# Designing a minibinder against a response regulator receiver domain

This site asks a binder to cover nonpolar side chains on a helix while accommodating the charged groups and exposed loop backbone beside them. Burying nonpolar surface is generally favorable, but a polar group stripped of water needs a new partner. The target is a response regulator receiver domain-containing protein from Actinomycetota, and the binder has 94 residues.

Target sequence: MTEDEEPLRIVVADDHPVYRDGLALLLGSVPGLEVVGTAADGAAAVEVVREHLPDVVVMDVQMPVLDGIEATRRIAAEAPSVGVVVLTMSEDDGTVFAAVRAGARGYLLKGADQEEVVRAITTVASGGGCSVPRWPGGSRSSSPWAPPARRRRSRS

Starting binder sequence: SYSKEELEEIQEKLYKLFKEQKEIYFERGKAEDINQLVGEIYILGLVLGPEIGKKEAKKALEKIKDNPKYEEAKKNLKKLIKKLEKKIKELEAQ

All structures and binding effects here are computed, not measured. Each mutant is made from, and compared with, the parent sequence, meaning the best design up to that point.

## 1. Y2E

Variant Y2E is predicted to be affinity-preserving. Tyr2, in a loop at the binder's N-terminus, rests against target Leu25, whereas Glu2 finds no lasting partner. Binder Leu7, Ile10 and Val47 also cover Leu25, which may make the ring dispensable. The parent sequence stays as it is.

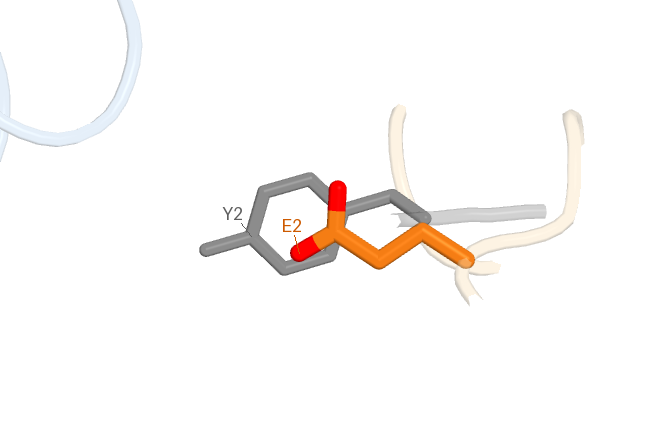
Y2E, with the old binder laid onto the new pose, the old side chain gray and the new one orange; target residues, blue in close-ups, are too distant to be drawn here. Throughout, dashed lines are the polar contacts of just the one model drawn; the text goes by what most predictions agree on, which may be fewer bonds.

## 2. Q36Y/G39A

For Q36Y/G39A, the computed call is better binding. Both positions lie on binder helix 2. Gln36 touches and hydrogen-bonds to target His16; Tyr36 gives up that bond but lies against both His16 and Met89. Gly39 only grazes target Tyr19 and Met89, while the methyl group of Ala39 settles against both and reaches Lys110.

The pair plausibly buries more surface, and alanine also favors a helix more than glycine does. Neither replacement is tested alone, so neither can claim the gain. Both enter the parent sequence.

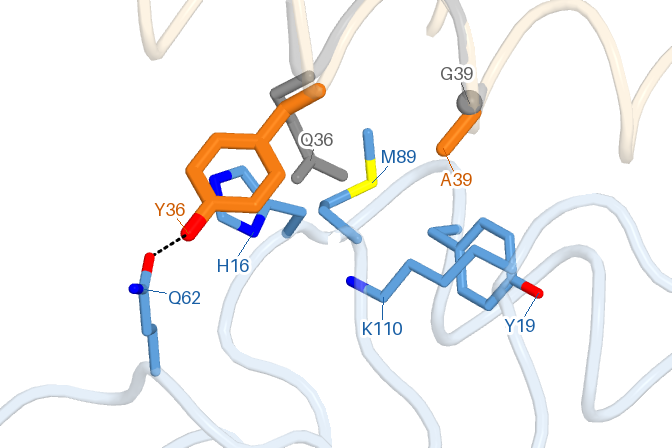
Q36Y/G39A with target His16, Tyr19, Gln62, Met89 and Lys110.

## 3. K79R

In mutant K79R, predicted target binding is preserved. This position on binder helix 4 keeps its positive charge, and neither lysine nor arginine holds a steady contact with the target. Elsewhere, binder Ala39 loses touch with target Lys110 at no evident cost. Lys79 is retained.

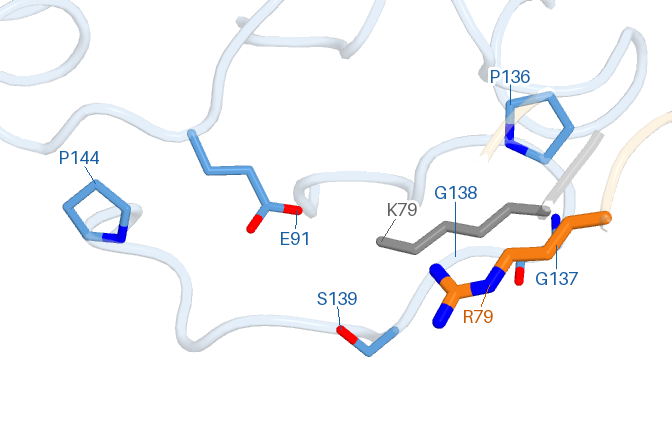
K79R with target Glu91, Pro136, Gly137, Gly138, Ser139 and Pro144.

## 4. L7W

Against this target, the L7W variant is modelled as a worse binder than the parent sequence. Leu7, on binder helix 1, sits against target Leu25, which the larger Trp7 merely brushes. Binder Val47 also loses its contact with Leu25.

Binder Glu40 gains a hydrogen bond to the target's Tyr19 backbone, and binder Ile43 reaches target Val18. Looser coverage of Leu25 in this model may outweigh those gains. Leu7 stays.

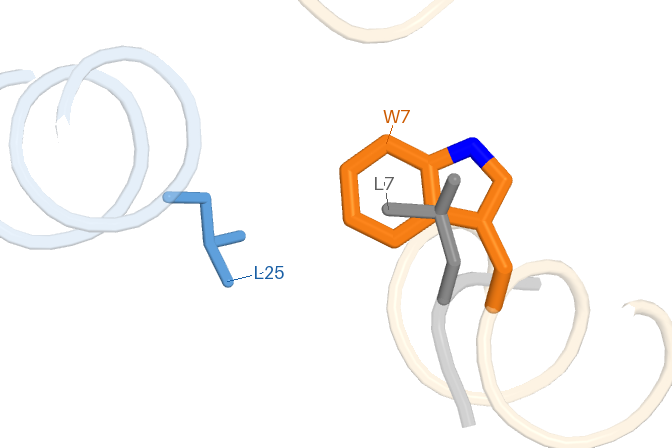
L7W with target Leu25.

## 5. Y42N

Y42N is expected to leave the binder holding the target more tightly. Tyr42, on binder helix 2, lies over target Gly111 and Ala112, hydrogen-bonding to their backbone and to both the backbone and side chain of Asp113. Asn42 still touches Gly111 and bonds to the backbone of Lys110 and Ala112. Binder Leu46 gains a contact with target Asp113.

A short amide can both donate and accept hydrogen bonds, and it may fit this loop more comfortably than a bulky phenol. Asn42 joins the parent sequence.

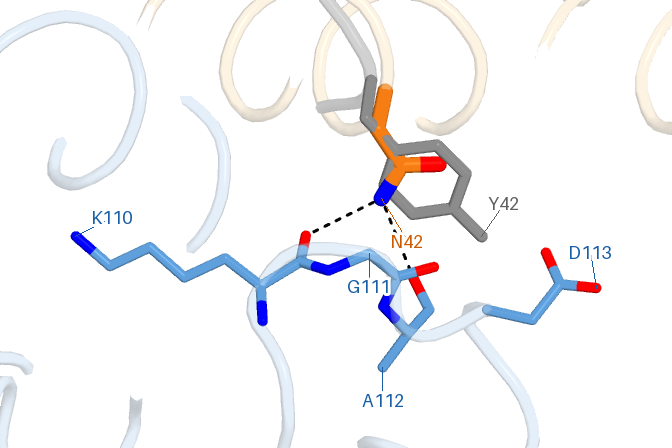
Y42N with target Lys110, Gly111, Ala112 and Asp113.

## 6. L14K

Variant L14K is predicted to be strongly affinity-lowering. Leu14, on binder helix 1, nestles against target Val18, Asp21 and Gly22. Lys14 trades all of that packing for a salt bridge to Asp21. The losses spread: binder Tyr2 leaves target Leu25, and binder Leu17 and Gln21 leave target Pro17.

A surface salt bridge competes with water, and this one apparently cannot repay the packing lost along the helix. The parent sequence keeps Leu14.

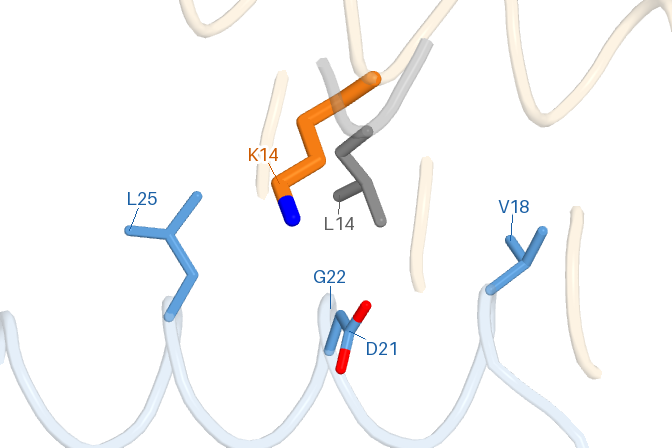
L14K with target Val18, Asp21, Gly22 and Leu25.

## 7. A39I

For A39I, the computed call is no difference. On binder helix 2, Ile39 touches the same target residues as Ala39: Tyr19, Met89 and Lys110. One turn away, however, binder Asn42 loses its backbone hydrogen bonds and its contact with target Gly111. Extra nonpolar bulk may offset that loss, or those bonds may matter less than they appear to. Ala39 remains.

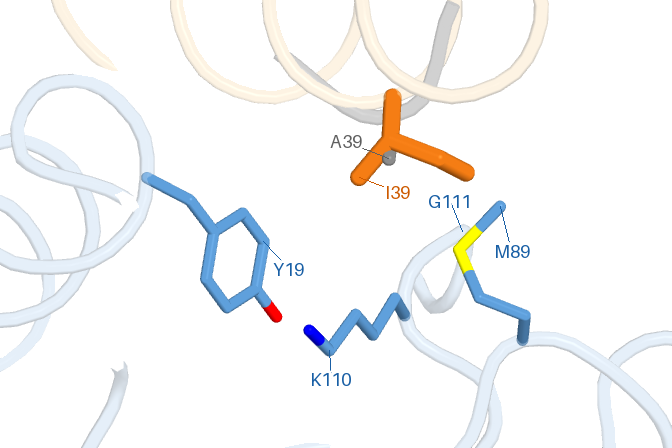
A39I with target Tyr19, Met89, Lys110 and Gly111.

## 8. L14E

In mutant L14E, modelled target binding is preserved. Of leucine's packing partners on the target, Val18, Asp21 and Gly22, Glu14 keeps Val18, and it adds a hydrogen bond to the Gly22 backbone. Its carboxylate sits near the like charge of Asp21.

Charge pairing alone would rank lysine above glutamate here, yet the predictions say the reverse. Keeping some packing, and leaving neighboring contacts intact, seems to matter more. Leu14 is retained.

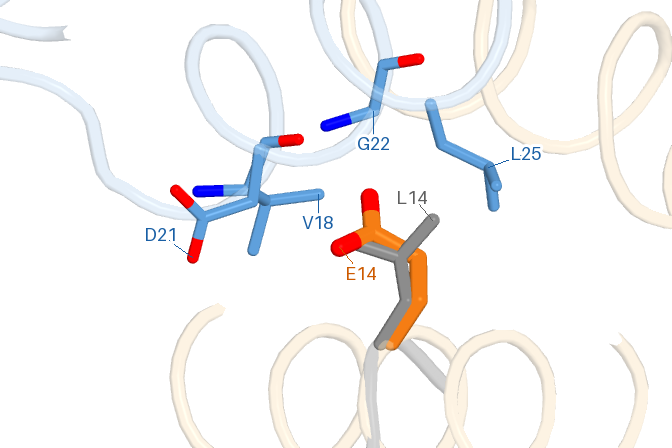
L14E with target Val18, Asp21, Gly22 and Leu25.

## 9. Y36F

The Y36F variant is predicted to be as good a binder of the target as the parent sequence. In the current parent, binder Tyr36 lies against target His16 and Met89 and also hydrogen-bonds to Gln62. Phe36 lacks the hydroxyl and loses only that bond, which suggests that the ring is sufficient. Tyr36 stays.

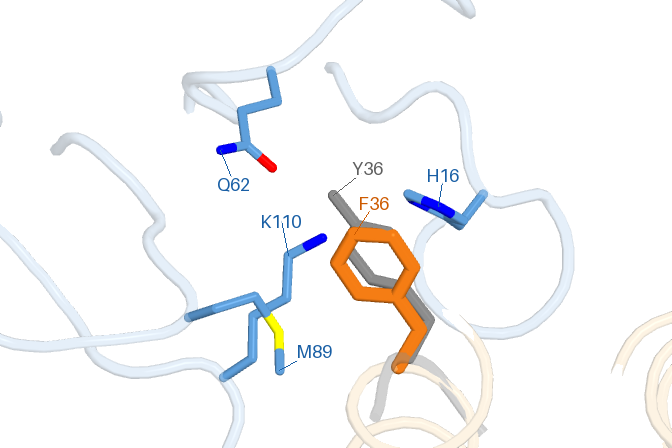
Y36F with target His16, Gln62, Met89 and Lys110.

## 10. L7W

L7W, now made in a parent sequence carrying Asn42, is expected to leave the binder holding the target just as tightly. This time Trp7 rests against target Leu25 as leucine does, although binder Tyr2 loses its own contact there.

The contrast with mutant 4 fits the idea that coverage of Leu25 matters, but the contacts do not explain why tryptophan settles differently. Leu7 is kept.

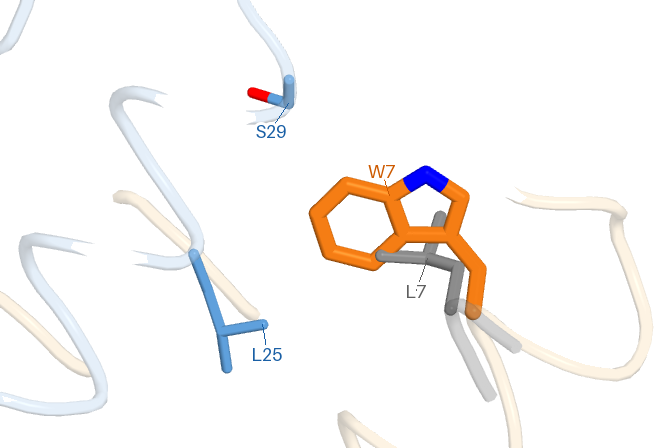
L7W with target Leu25 and Ser29.

## 11. I43M

Variant I43M is modelled as affinity-preserving. Ile43, on binder helix 2, covers target Tyr19, Gly22 and Leu23. The longer, flexible Met43 keeps these contacts and extends to Leu26. Binder Leu46 and Val47 already cover that leucine, which may be why the extra reach brings no benefit. Ile43 remains.

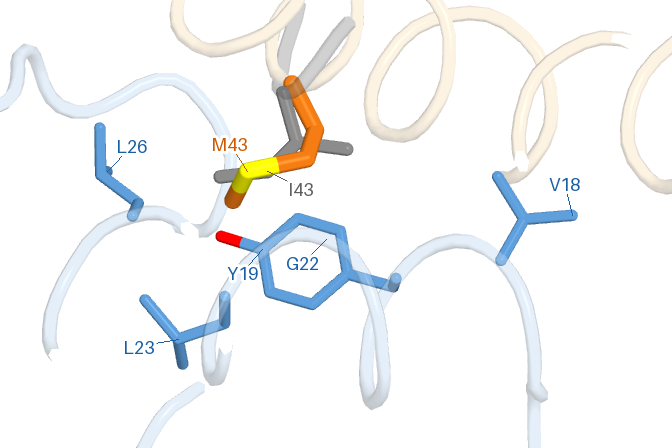
I43M with target Val18, Tyr19, Gly22, Leu23 and Leu26.

## 12. Y25F

For Y25F, the predicted call is no difference. Either ring, on binder helix 1, only skims target His16, so the hydroxyl seems to matter little.

Nearby, binder Tyr36 exchanges its hydrogen bond to target Gln62 for bonds to Asp14, His16 and Lys110, while binder Gln21 slips away from target Pro17 and Val18. Added hydrogen bonds need not yield a net gain. Tyr25 is retained.

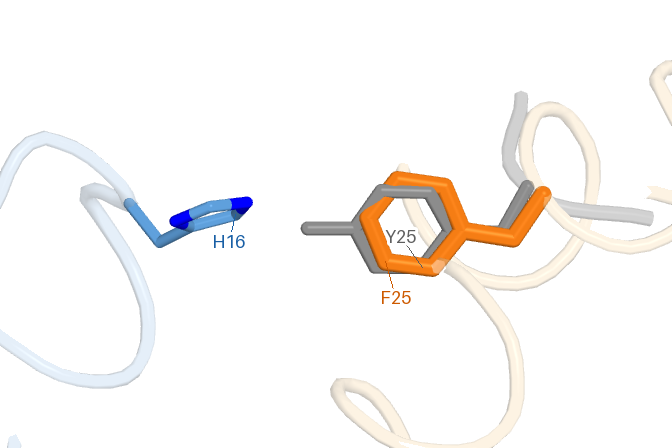
Y25F with target His16.

## 13. L17W

In mutant L17W, computed target binding is diminished. Leu17, on binder helix 1, fits against target Pro17 and Val18, while Trp17 makes only glancing contact with Val18 and Asp21. Binder Gln21 also loses Pro17.

Binder Tyr36 again lets go of target Gln62, bonding to His16 and Lys110 and leaning on the latter, but this does not compensate. The indole is probably too bulky to sit where leucine does. Leu17 stays.

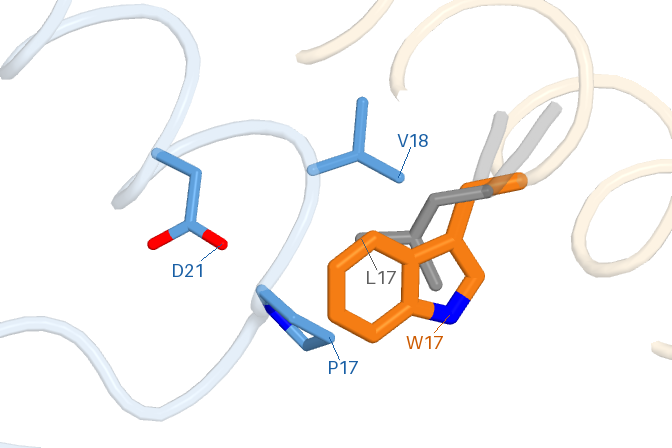
L17W with target Pro17, Val18 and Asp21.

## 14. L17I

Against this target, the L17I variant is predicted to be as good a binder as the parent sequence. Binder Ile17 keeps leucine's contact with target Val18 but not with Pro17, and binder Gln21 loses Val18. Taken with the tryptophan result, this suggests that a medium-sized aliphatic group seated on Val18 is enough. The replacement is not carried forward.

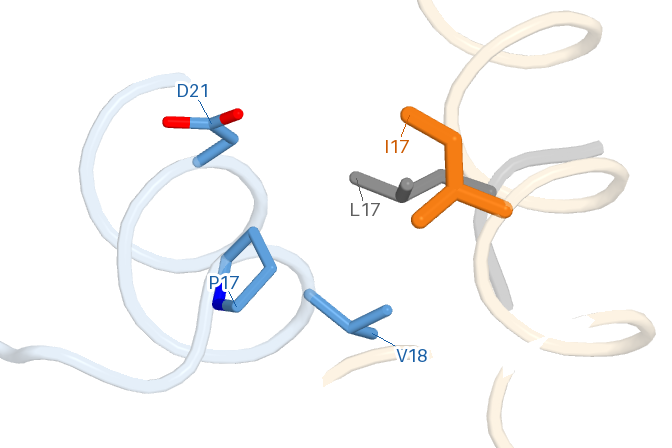
L17I with target Pro17, Val18 and Asp21.

## 15. E40D

E40D is expected to leave the binder gripping the target more tightly. In the parent sequence, Glu40 on binder helix 2 simply touches target Val18. Asp40 keeps that contact and adds a hydrogen bond to the Tyr19 backbone, while binder Gln21 loses target Pro17.

Tyr19 lies near the start of a target helix, where backbone NH groups often lack partners. The shorter aspartate may place its carboxylate there with less flexibility to give up. Asp40 enters the parent sequence.

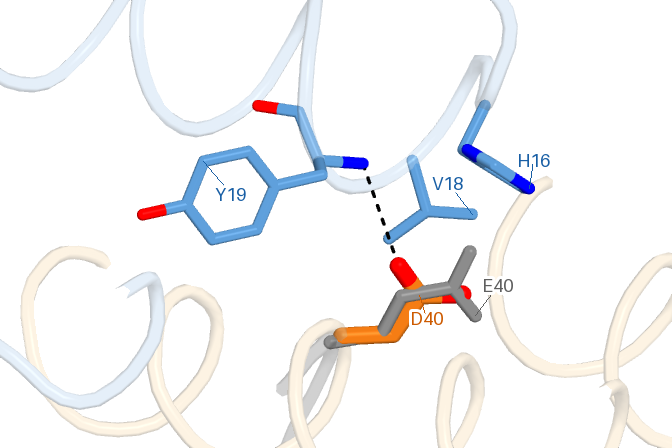
E40D with target His16, Val18 and Tyr19.

## 16. L14I

Variant L14I is computed to be affinity-preserving. Binder Ile14 keeps leucine's contact with target Asp21 and exchanges Val18 and Gly22 for Leu25. Like glutamate, and unlike lysine, it retains some packing on the target helix without costing its neighbors their contacts, which may explain the tolerance. Leu14 is kept.

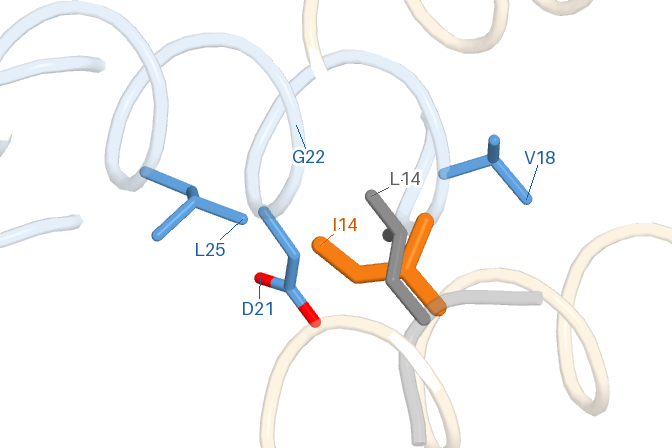
L14I with target Val18, Asp21, Gly22 and Leu25.

## The resulting design

The best design overall is mutant 15, which carries Q36Y/G39A/E40D/Y42N, all on binder helix 2. Its predicted binding is far better than that of the starting sequence, and its interface is modelled with confidence.

Final binder sequence: SYSKEELEEIQEKLYKLFKEQKEIYFERGKAEDINYLVADINILGLVLGPEIGKKEAKKALEKIKDNPKYEEAKKNLKKLIKKLEKKIKELEAQ

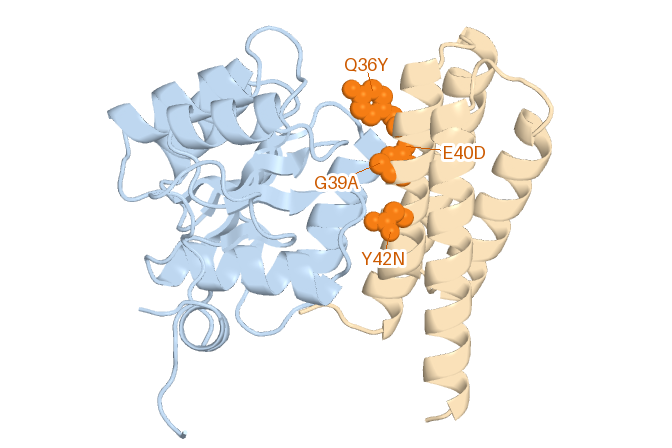
The whole final complex, with the target pale blue, the binder pale orange and the side chains that differ from the start as orange spheres.

## What this target wants from a binder

The predictions favor nonpolar coverage of the target helix from Pro17 to Leu26. Binder Leu7, Ile10, Leu14, Leu17 and Phe18 supply it from helix 1, and Ile43, Leu46 and Val47 from helix 2. Medium-sized side chains suit this surface, with isoleucine tolerated at binder positions 14 and 17 and methionine at 43.

Near target His16 and Met89, they favor an aromatic ring at binder position 36, hydroxyl optional, together with alanine at 39, where isoleucine does no better. Facing exposed target backbone, they favor short polar side chains: binder Asp40 for target Tyr19, and binder Asn42 for the loop from Lys110 to Ala112.

The replacements to avoid are those predicted to sacrifice packing along binder helix 1: above all lysine at 14, despite its salt bridge, and also tryptophan at 17. Tryptophan at 7 is at best neutral.